The target is RNA polymerase sigma-70 factor from Flavobacteriaceae.

Target sequence: MTDENIITRILEHNETQYFEIIYDRYSKHIYNKCFSFVKNEDEAKDLTQDIFLKLYLKLSSFKGKSKFSTWVYSFTYNYCINYVNRNAKRKYEMRLNENFDIQNYGETIDSSESLQLKAEEELVKAIKKLPIKDRIILELKYQKNLTIKAIETELGLGASAVKMRIKRAKARLAENYVAAV

Starting minibinder: SSSSSLSSEEIESYIEIFADEILSSDNREELFERVAPKMNERMLIQLIRHLARRTGRDDPRLLRAMFRALSRFLR

Here is the predicted structure of the unmutated complex.
């Protein structure tokens, strides 16, 4: 299947599974380009995934005036340049505003503010349904980034008890979140 | 100060929890498809980044489900 045929099947027939072929064809090339900008394997892998996500969301912007490969290369280059410039600007702004909590807003093109707020409110509702002890242990693990051993000390629990409580708390949060129809 | 809304960092920490729960599930695709429709584009992208970092291409059913979920935001 040509790249152009794959894009047609995705956009006109909603056969989204075929994007996996694009992913396989371009992943090494995109990774190598990302690595040339950031010089860090983990960062290059993350950036590669970001590029594929944005490529997918912008698929309809490909008008067929050039080969898809040419469009992917240009998209990748522009994304990497913007990424490097954003990180330099954020670093500079953080240095100037040490007393501010700077929220990390992902670069979003979504202009639907009410949809964004509604989704966040559903998350807050799911959290509020948690028993306080479940919320606390998740905060220790995922916000304070404590090790299991540090959580044992903080809560006065053994390792098995900590692991089981974290497991239960995660499951309850997910259940609360999906329960709202 | 006390807030009625979550910071970006707090939201991402809870998205990571959903990713961990999905990856530990016996049916990852099913749980993902129950969680994903409730998310906005930013939250969904964060979830998919966490999942892809951990699985890459080793779970093609989950990978296909991720692209299915993103189709709401095509264009």
């Amino acid at each position: 299947m040509t790249d152009e045929n794959i894009i047609t099947r995705i956009l006109e027939h909603n056969e989204t599974q075929y994007f996996e072929i694009i992913y396989d064809r371009y992943s090494k090339h995109i990774y190598n380009k990302c690595f040339s900008f950031v010089k860090n394997e983990d960062e290059a892998k993350d950036l590669t995934q970001d590029i594929f996500l944005k490529l997918y969301l912008k698929l309809s912007s490909f008008k067929g005036k050039s080969k898809f490969s040419t469009w992917v290369y240009s998209f990748t280059y522009n994304y990497c340049i913007n990424y490097v410039n954003r990180n330099a600007k954020r670093k500079y702004e953080m240095r100037l505003n040490e007393n501010f909590d700077i929220q990390n807003y992902g670069e979003t093109i979504d202009s639907s503010e009410s949809l964004q707020l509604k989704a966040e409110e559903e998350l807050v509702k799911a959290i509020k349904k948690l028993p306080i002890k479940d919320r606390i242990i998740l905060e220790l693990k995922y916000q304070k980034n404590l090790t299991i051993k540090a959580i044992e000390t903080e809560l006065g629990l053994g390792a098995s008890a900590v692991k089981m409580r974290i497991k239960r708390a995660k499951a309850r949060l997910a259940e609360n979140y999906v329960a709202a129809v | 100060s006390s807030s009625s809304s979550l910071s970006s960092e707090e939201i991402e920490s809870y998205i990571e929890i959903f990713a961990d729960e999905i990856l530990s599930s016996d049916n990852r695709e099913e749980l993902f498809e129950r969680v994903a429709p409730k998310m906005n584009e930013r939250m969904l992208i964060q979830l998919i980044r966490h999942l892809a970092r951990r699985t890459g291409r080793d779970d093609p059913r989950l990978l296909r489900a991720m692209f299915r979920a993103l189709s709401r935001f095509l264009r």

Every structure and every change in binding described here is predicted, not measured.

Q: Binder K38 lies against target Y177 and V178, hydrogen-bonding to Y177 and the A180 backbone, while binder I45 grazes target L53 and L57. What does K38V+I45F do?

A: It brings a large predicted loss. F45 meets target L53, K54 and L57, but V38, though touching target Y177 and V181, loses both hydrogen bonds. Either those lost bonds or the bulkier ring could be responsible.

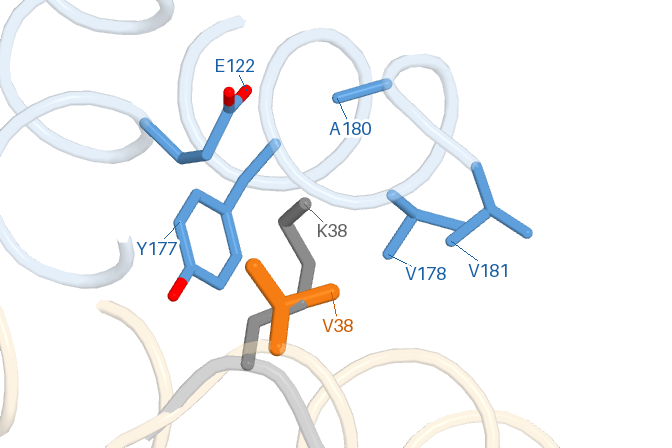
K38V near target Y177, V178 and A180, with the old side chain gray, the new one orange and target residues blue. Only one of the repeated predictions is pictured each time, with dashes for its possible hydrogen bonds; the discussion ignores those that don't recur across predictions.

Q: Binder M39 rests on target Y177, and binder R68 brushes target T16. How does M39R+R68V fare?

A: It ranks far lower, so the starting design remains the parent. No reliable bound structure emerges, leaving no contacts to explain why.

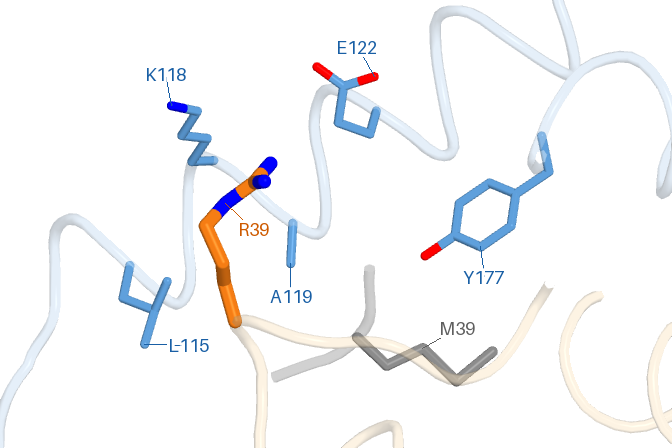
M39R laid onto the parent's pose, near target A119, E122 and Y177.

Q: Binder E16 touches target Y142, and binder L74, in the closing loop, touches target Y56 and L57. What about E16M+L74R?

A: This design comes out ahead in the prediction and becomes the parent. M16 stays on target Y142. R74 keeps both of leucine's partners, reaches target L11, and hydrogen-bonds to target Y56 and the I10 backbone. Arginine's long stem and polar tip plausibly suit this site, although M16 may contribute.

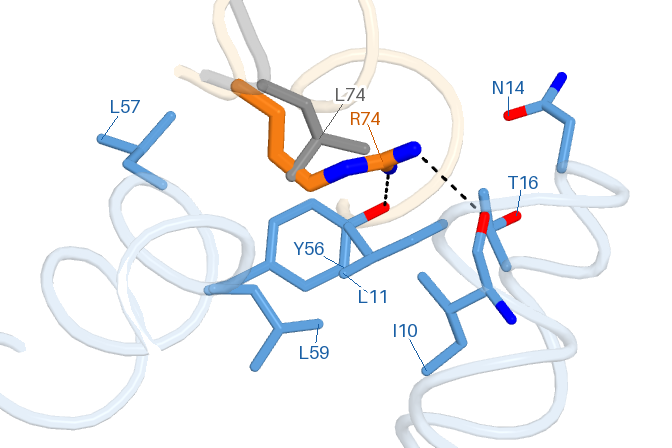
L74R among target I10, L11, Y56 and L57.

Q: Binder E10 and F73 only skim target Q143 and L57, respectively. Does E10D+F73W matter?

A: Predicted affinity is about unchanged, and the parent stays. D10 skims target Q143 and W73 skims target L115, so the larger ring apparently finds little to grip.

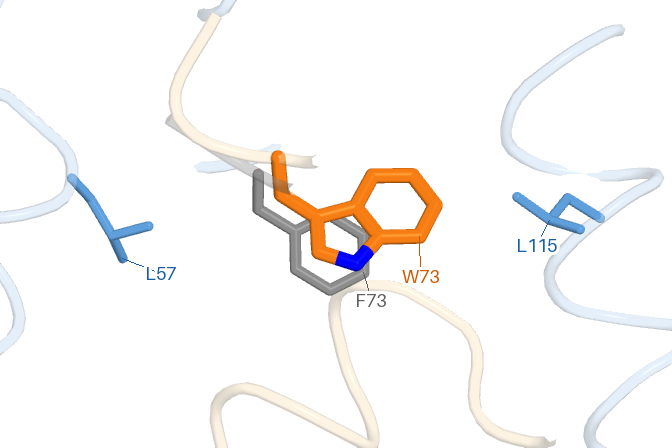
F73W with target L57 and L115.

Q: Binder L6 contacts target L123 and V124, and binder F18 sits among target L123, L173, A174 and Y177. Binder L63 grazes target E20 and Y23, as binder R68 does T16. Where does L6A+F18L+L63M+R68V land?

A: It ranks level with the parent and is not kept. A6 and L18 let go of target L123, while M63 settles against target E20 and Y23, perhaps compensating. Since R68V is tolerated here, M39R is the likelier cause of the earlier loss.

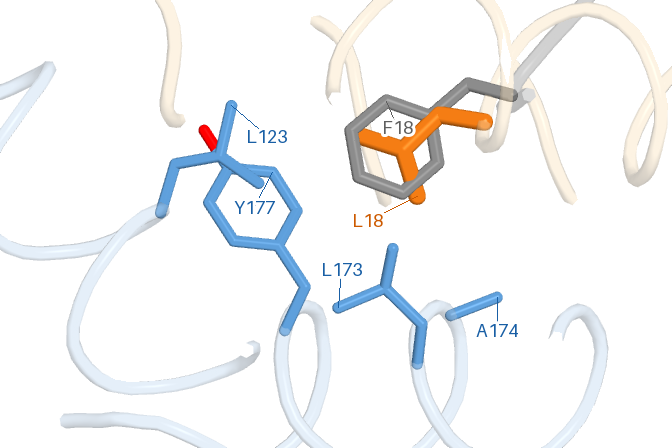
F18L beside target L123, L173, A174 and Y177.

Q: In helix 1, binder I17 nestles among target L138, Y142, K170 and L173, next to the patch binder F18 covers. What follows from I17Y+F18Y?

A: Predicted affinity decreases sharply. Y17 keeps the same partners, but Y18 loses target L123 and L173. This largely nonpolar surface may accommodate extra bulk or hydroxyl groups poorly, though neither replacement is tested alone.

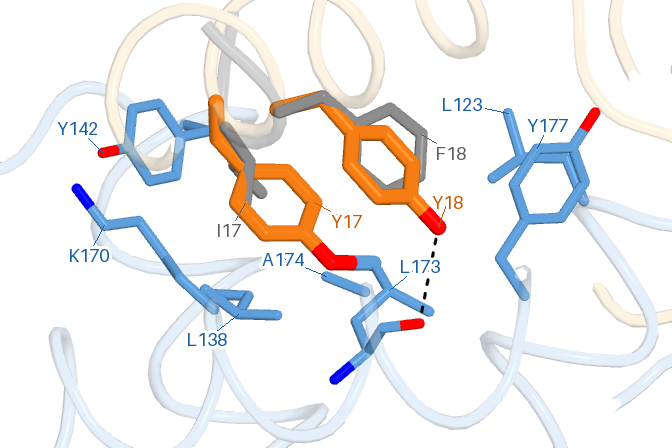
I17Y+F18Y with target L123, L138, Y142, L173 and Y177.

Q: Binder Y14 touches target L123, I127 and L173 and hydrogen-bonds to Q143, sharing part of binder F18's patch. How does Y14L+F18M compare?

A: The prediction hardly moves, and the parent stands. L14 holds target L123 and I127 without the hydrogen bond, and M18 holds target L173, A174 and Y177. Nonpolar side chains seem sufficient here without rings.

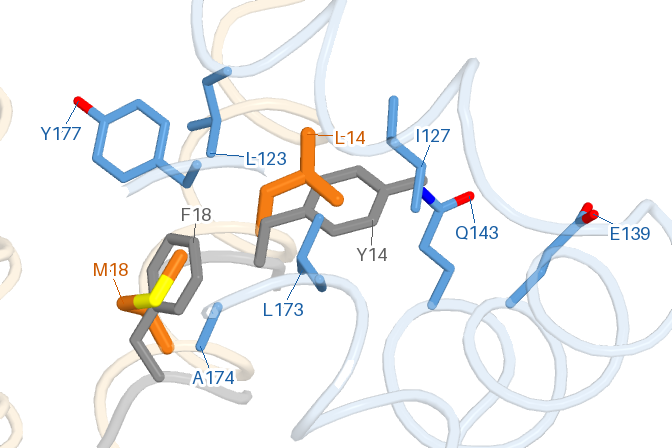
Y14L+F18M near target L123, I127, Q143 and L173.

Q: Binder N40 touches target A119, and binder R53 pairs with target D46. Binder A52 brushes target Q49, while binder S71 brushes target N14, T16 and Y56. What comes of N40R+A52Q+R53K+S71D?

A: It is predicted to weaken binding. Q52 meets target Q49, K53 keeps the salt bridge, and D71 hydrogen-bonds to target T16 and Y56. However, R40 leaves target A119, and binder R74 loses target I10 and L11, which may outweigh those additions.

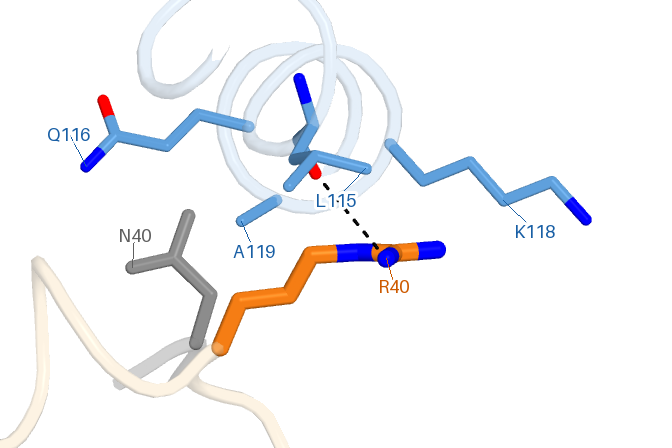
N40R beside target Q116, K118 and A119.

Q: Binder E41 grazes target L57, and binder R42 grazes target I109 and Q116. Binder R53 and R57 form salt bridges with target D46 and D24, respectively, R57 also leaning on target Y23. And E41W+R42S+R53I+R57Y?

A: The design ranks lower. W41 finds target I102 and Y105, and Y57 moves to target Q49, but S42 and I53 make no lasting contact. Removing the positive partners of two target aspartates is a likely cost.

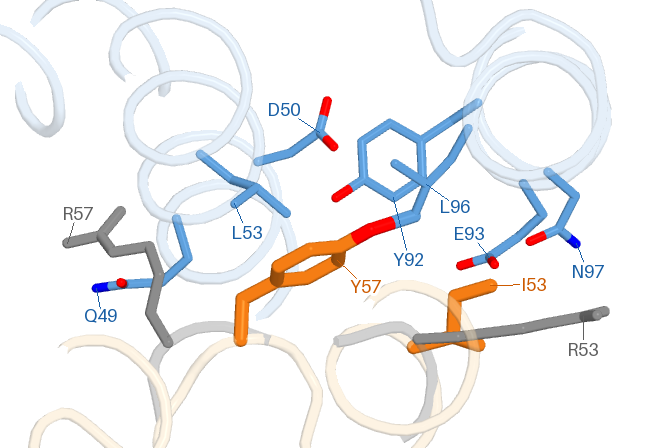
R53I+R57Y near target Q49, D50 and L53, with the old binder laid onto the new pose.

Q: Binder E10 lightly touches target Q143, while binder R49, in helix 3, forms a salt bridge with target D50. What happens with E10G+R49S?

A: It comes out far behind in the prediction. Short, neutral S49 cannot replace the salt bridge. Glycine may also loosen helix 1, so the loss cannot be assigned to serine alone.

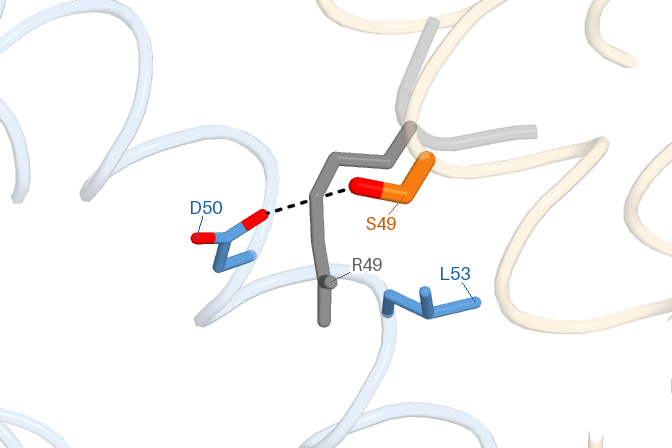
R49S with target D50 and L53.

Q: Binder I11 touches target E120, and binder S13 touches target Y142 and hydrogen-bonds to Q143. Binder E9 and R42 make little or no contact. Does E9L+I11K+S13T+R42K shift anything?

A: It is a predicted tie, and the parent is retained. K11 gains a salt bridge with target E120, while binder T13 and Y14 lack the hydrogen bonds to target Q143, possibly an even trade.

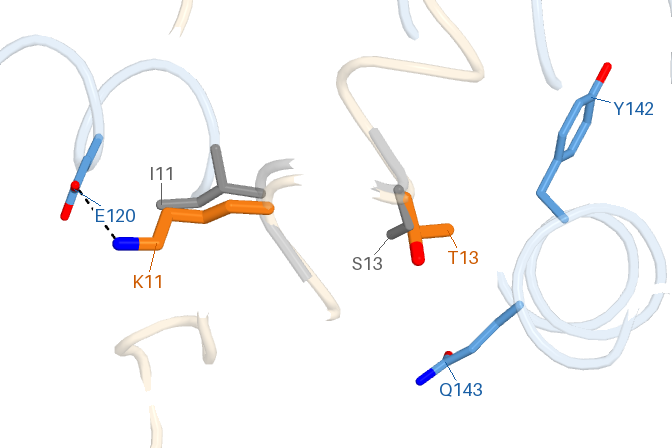
I11K+S13T near target E120, Y142 and Q143.

Q: Binder S8 and E9, early in helix 1, have no consistent target partner. What does S8P+E9S change?

A: Predicted binding stays much the same, as does the parent. Neither new residue engages the target, and proline is often tolerated at the start of a helix.

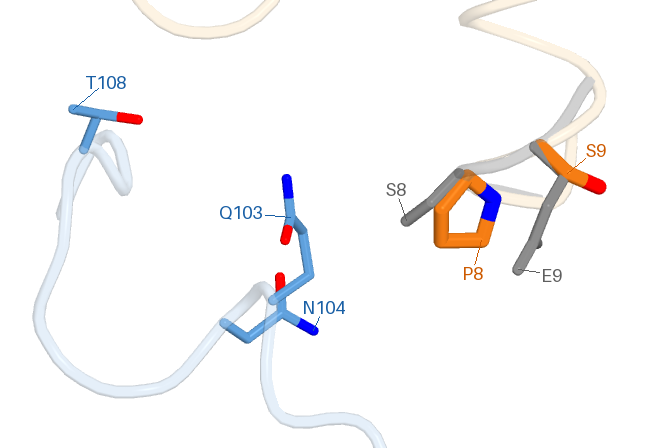
S8P+E9S with target Q103, N104 and T108.

Q: Binder R57 engages target Y23 and D24, and binder L70, in helix 4, spans target L53, Y56 and L57. How does R57M+L70F rank?

A: The result is a predicted loss. M57 keeps target Y23 but forfeits the salt bridge. F70 retains only target L57, and binder R74 loses its hydrogen bond to target Y56. Both lost charge and an ill-fitting ring could contribute.

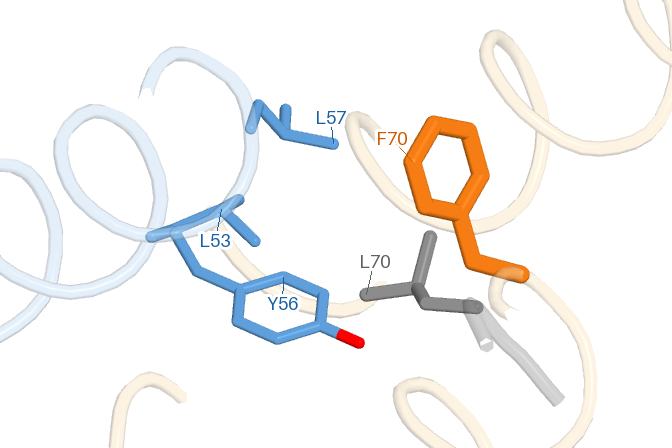
L70F beside target L53, Y56 and L57.

Q: Binder S24 has no regular contact, while binder F67 lies against target F19 and Y56, its backbone hydrogen-bonding to the latter. What of S24E+F67Y?

A: Predicted affinity increases, making this the parent. E24 forms a salt bridge with target K170, Y67 preserves the old ring's contacts, and binder R53 adds a bridge to target D50. The new charge pairs are a plausible reason, though neither replacement is isolated.

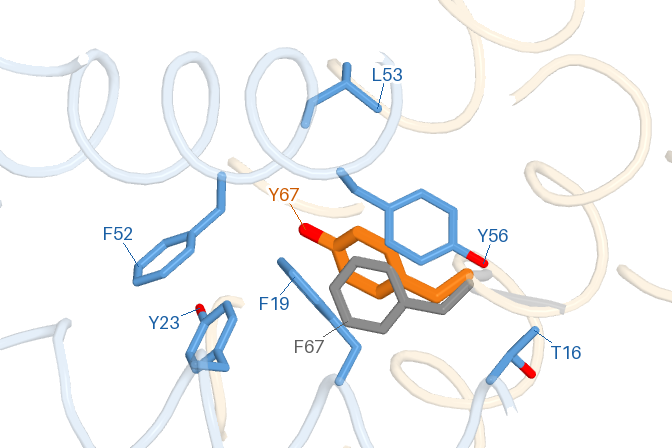
F67Y among target F19, Y23 and Y56.

Q: Binder L6 touches target L123 and V124, while binder I11, R34 and R64 meet target E120, V178 and E20, respectively. Where does L6P+I11L+R34L+R64K finish?

A: It ranks about equal and is set aside. P6 touches target E120 and V124, and the others keep their partners, including K64's salt bridge, which probably explains the tie.

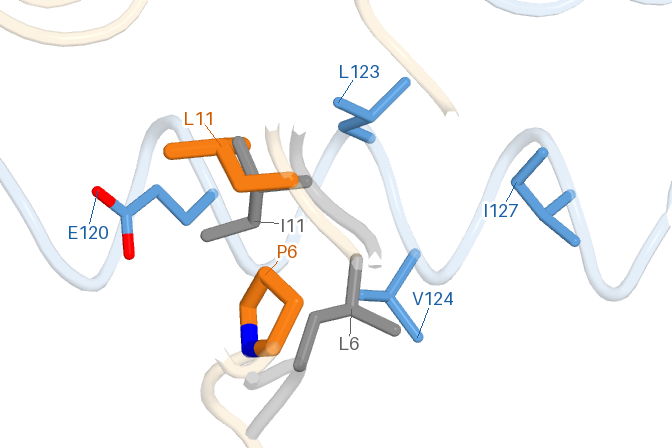
L6P+I11L near target E120, L123 and V124.

Q: Binder F18 still covers target L123, L173, A174 and Y177, and binder D20 hydrogen-bonds to target Y142. Binder E21 touches target K170 and A171, and binder V35 touches target Y177. What does F18L+D20L+E21A+V35I yield?

A: It gives a predicted gain and is kept. L20 lies against target Y142 and K170, A21 retains K170, and I35 spans target Y177 and V178. L18 gives up target L123, as in an earlier tied design, so added nonpolar contact at positions 20 and 35 is a plausible, unproven explanation.

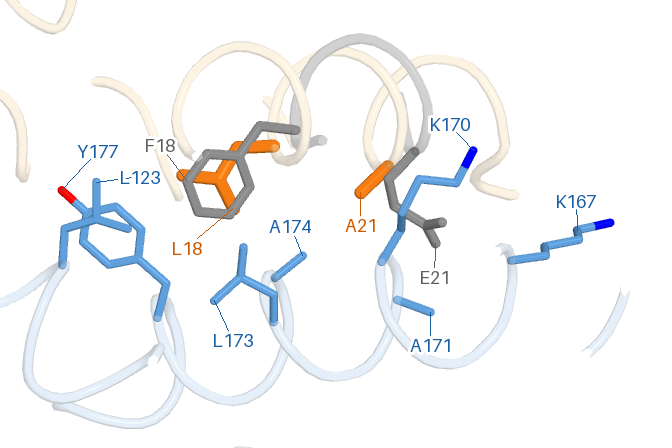
F18L+E21A with target K170, A171, L173 and Y177.

The best design carries E16M+F18L+D20L+E21A+S24E+V35I+F67Y+L74R and ranks far higher than the start in the prediction.

Final sequence: SSSSSLSSEEIESYIMILALAILESDNREELFERIAPKMNERMLIQLIRHLARRTGRDDPRLLRAMYRALSRFRR

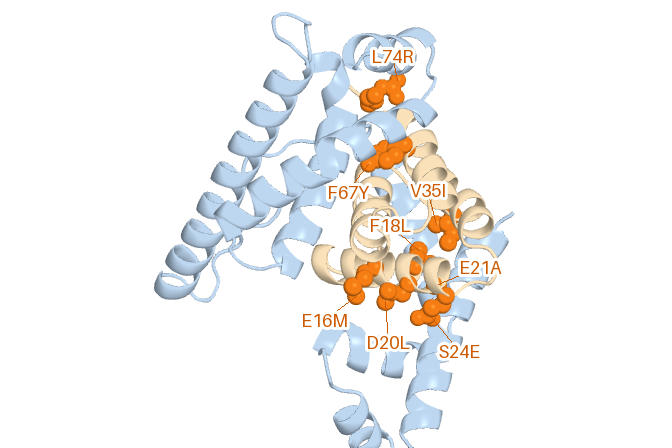
The final complex, with the target pale blue, the binder pale orange and replaced side chains as orange spheres.

The predictions favor nonpolar side chains at binder positions 16, 17, 18 and 20, against target L138, Y142, L173 and Y177, with an acid at 24 facing target K170. Binder I35, K38 and M39 gather around target Y177. Positive charges at binder 49, 53, 57 and 64 complement target D50, D46, D24 and E20. Around target Y56, the favored binder residues are an aromatic at 67, leucine at 70 and arginine at 74.

Because replacements come in groups, the cautions are inferences. The predictions discourage stripping those positive charges, pairing tyrosines at binder 17 and 18, shortening K38, placing arginine at 39 or 40, and enlarging L70.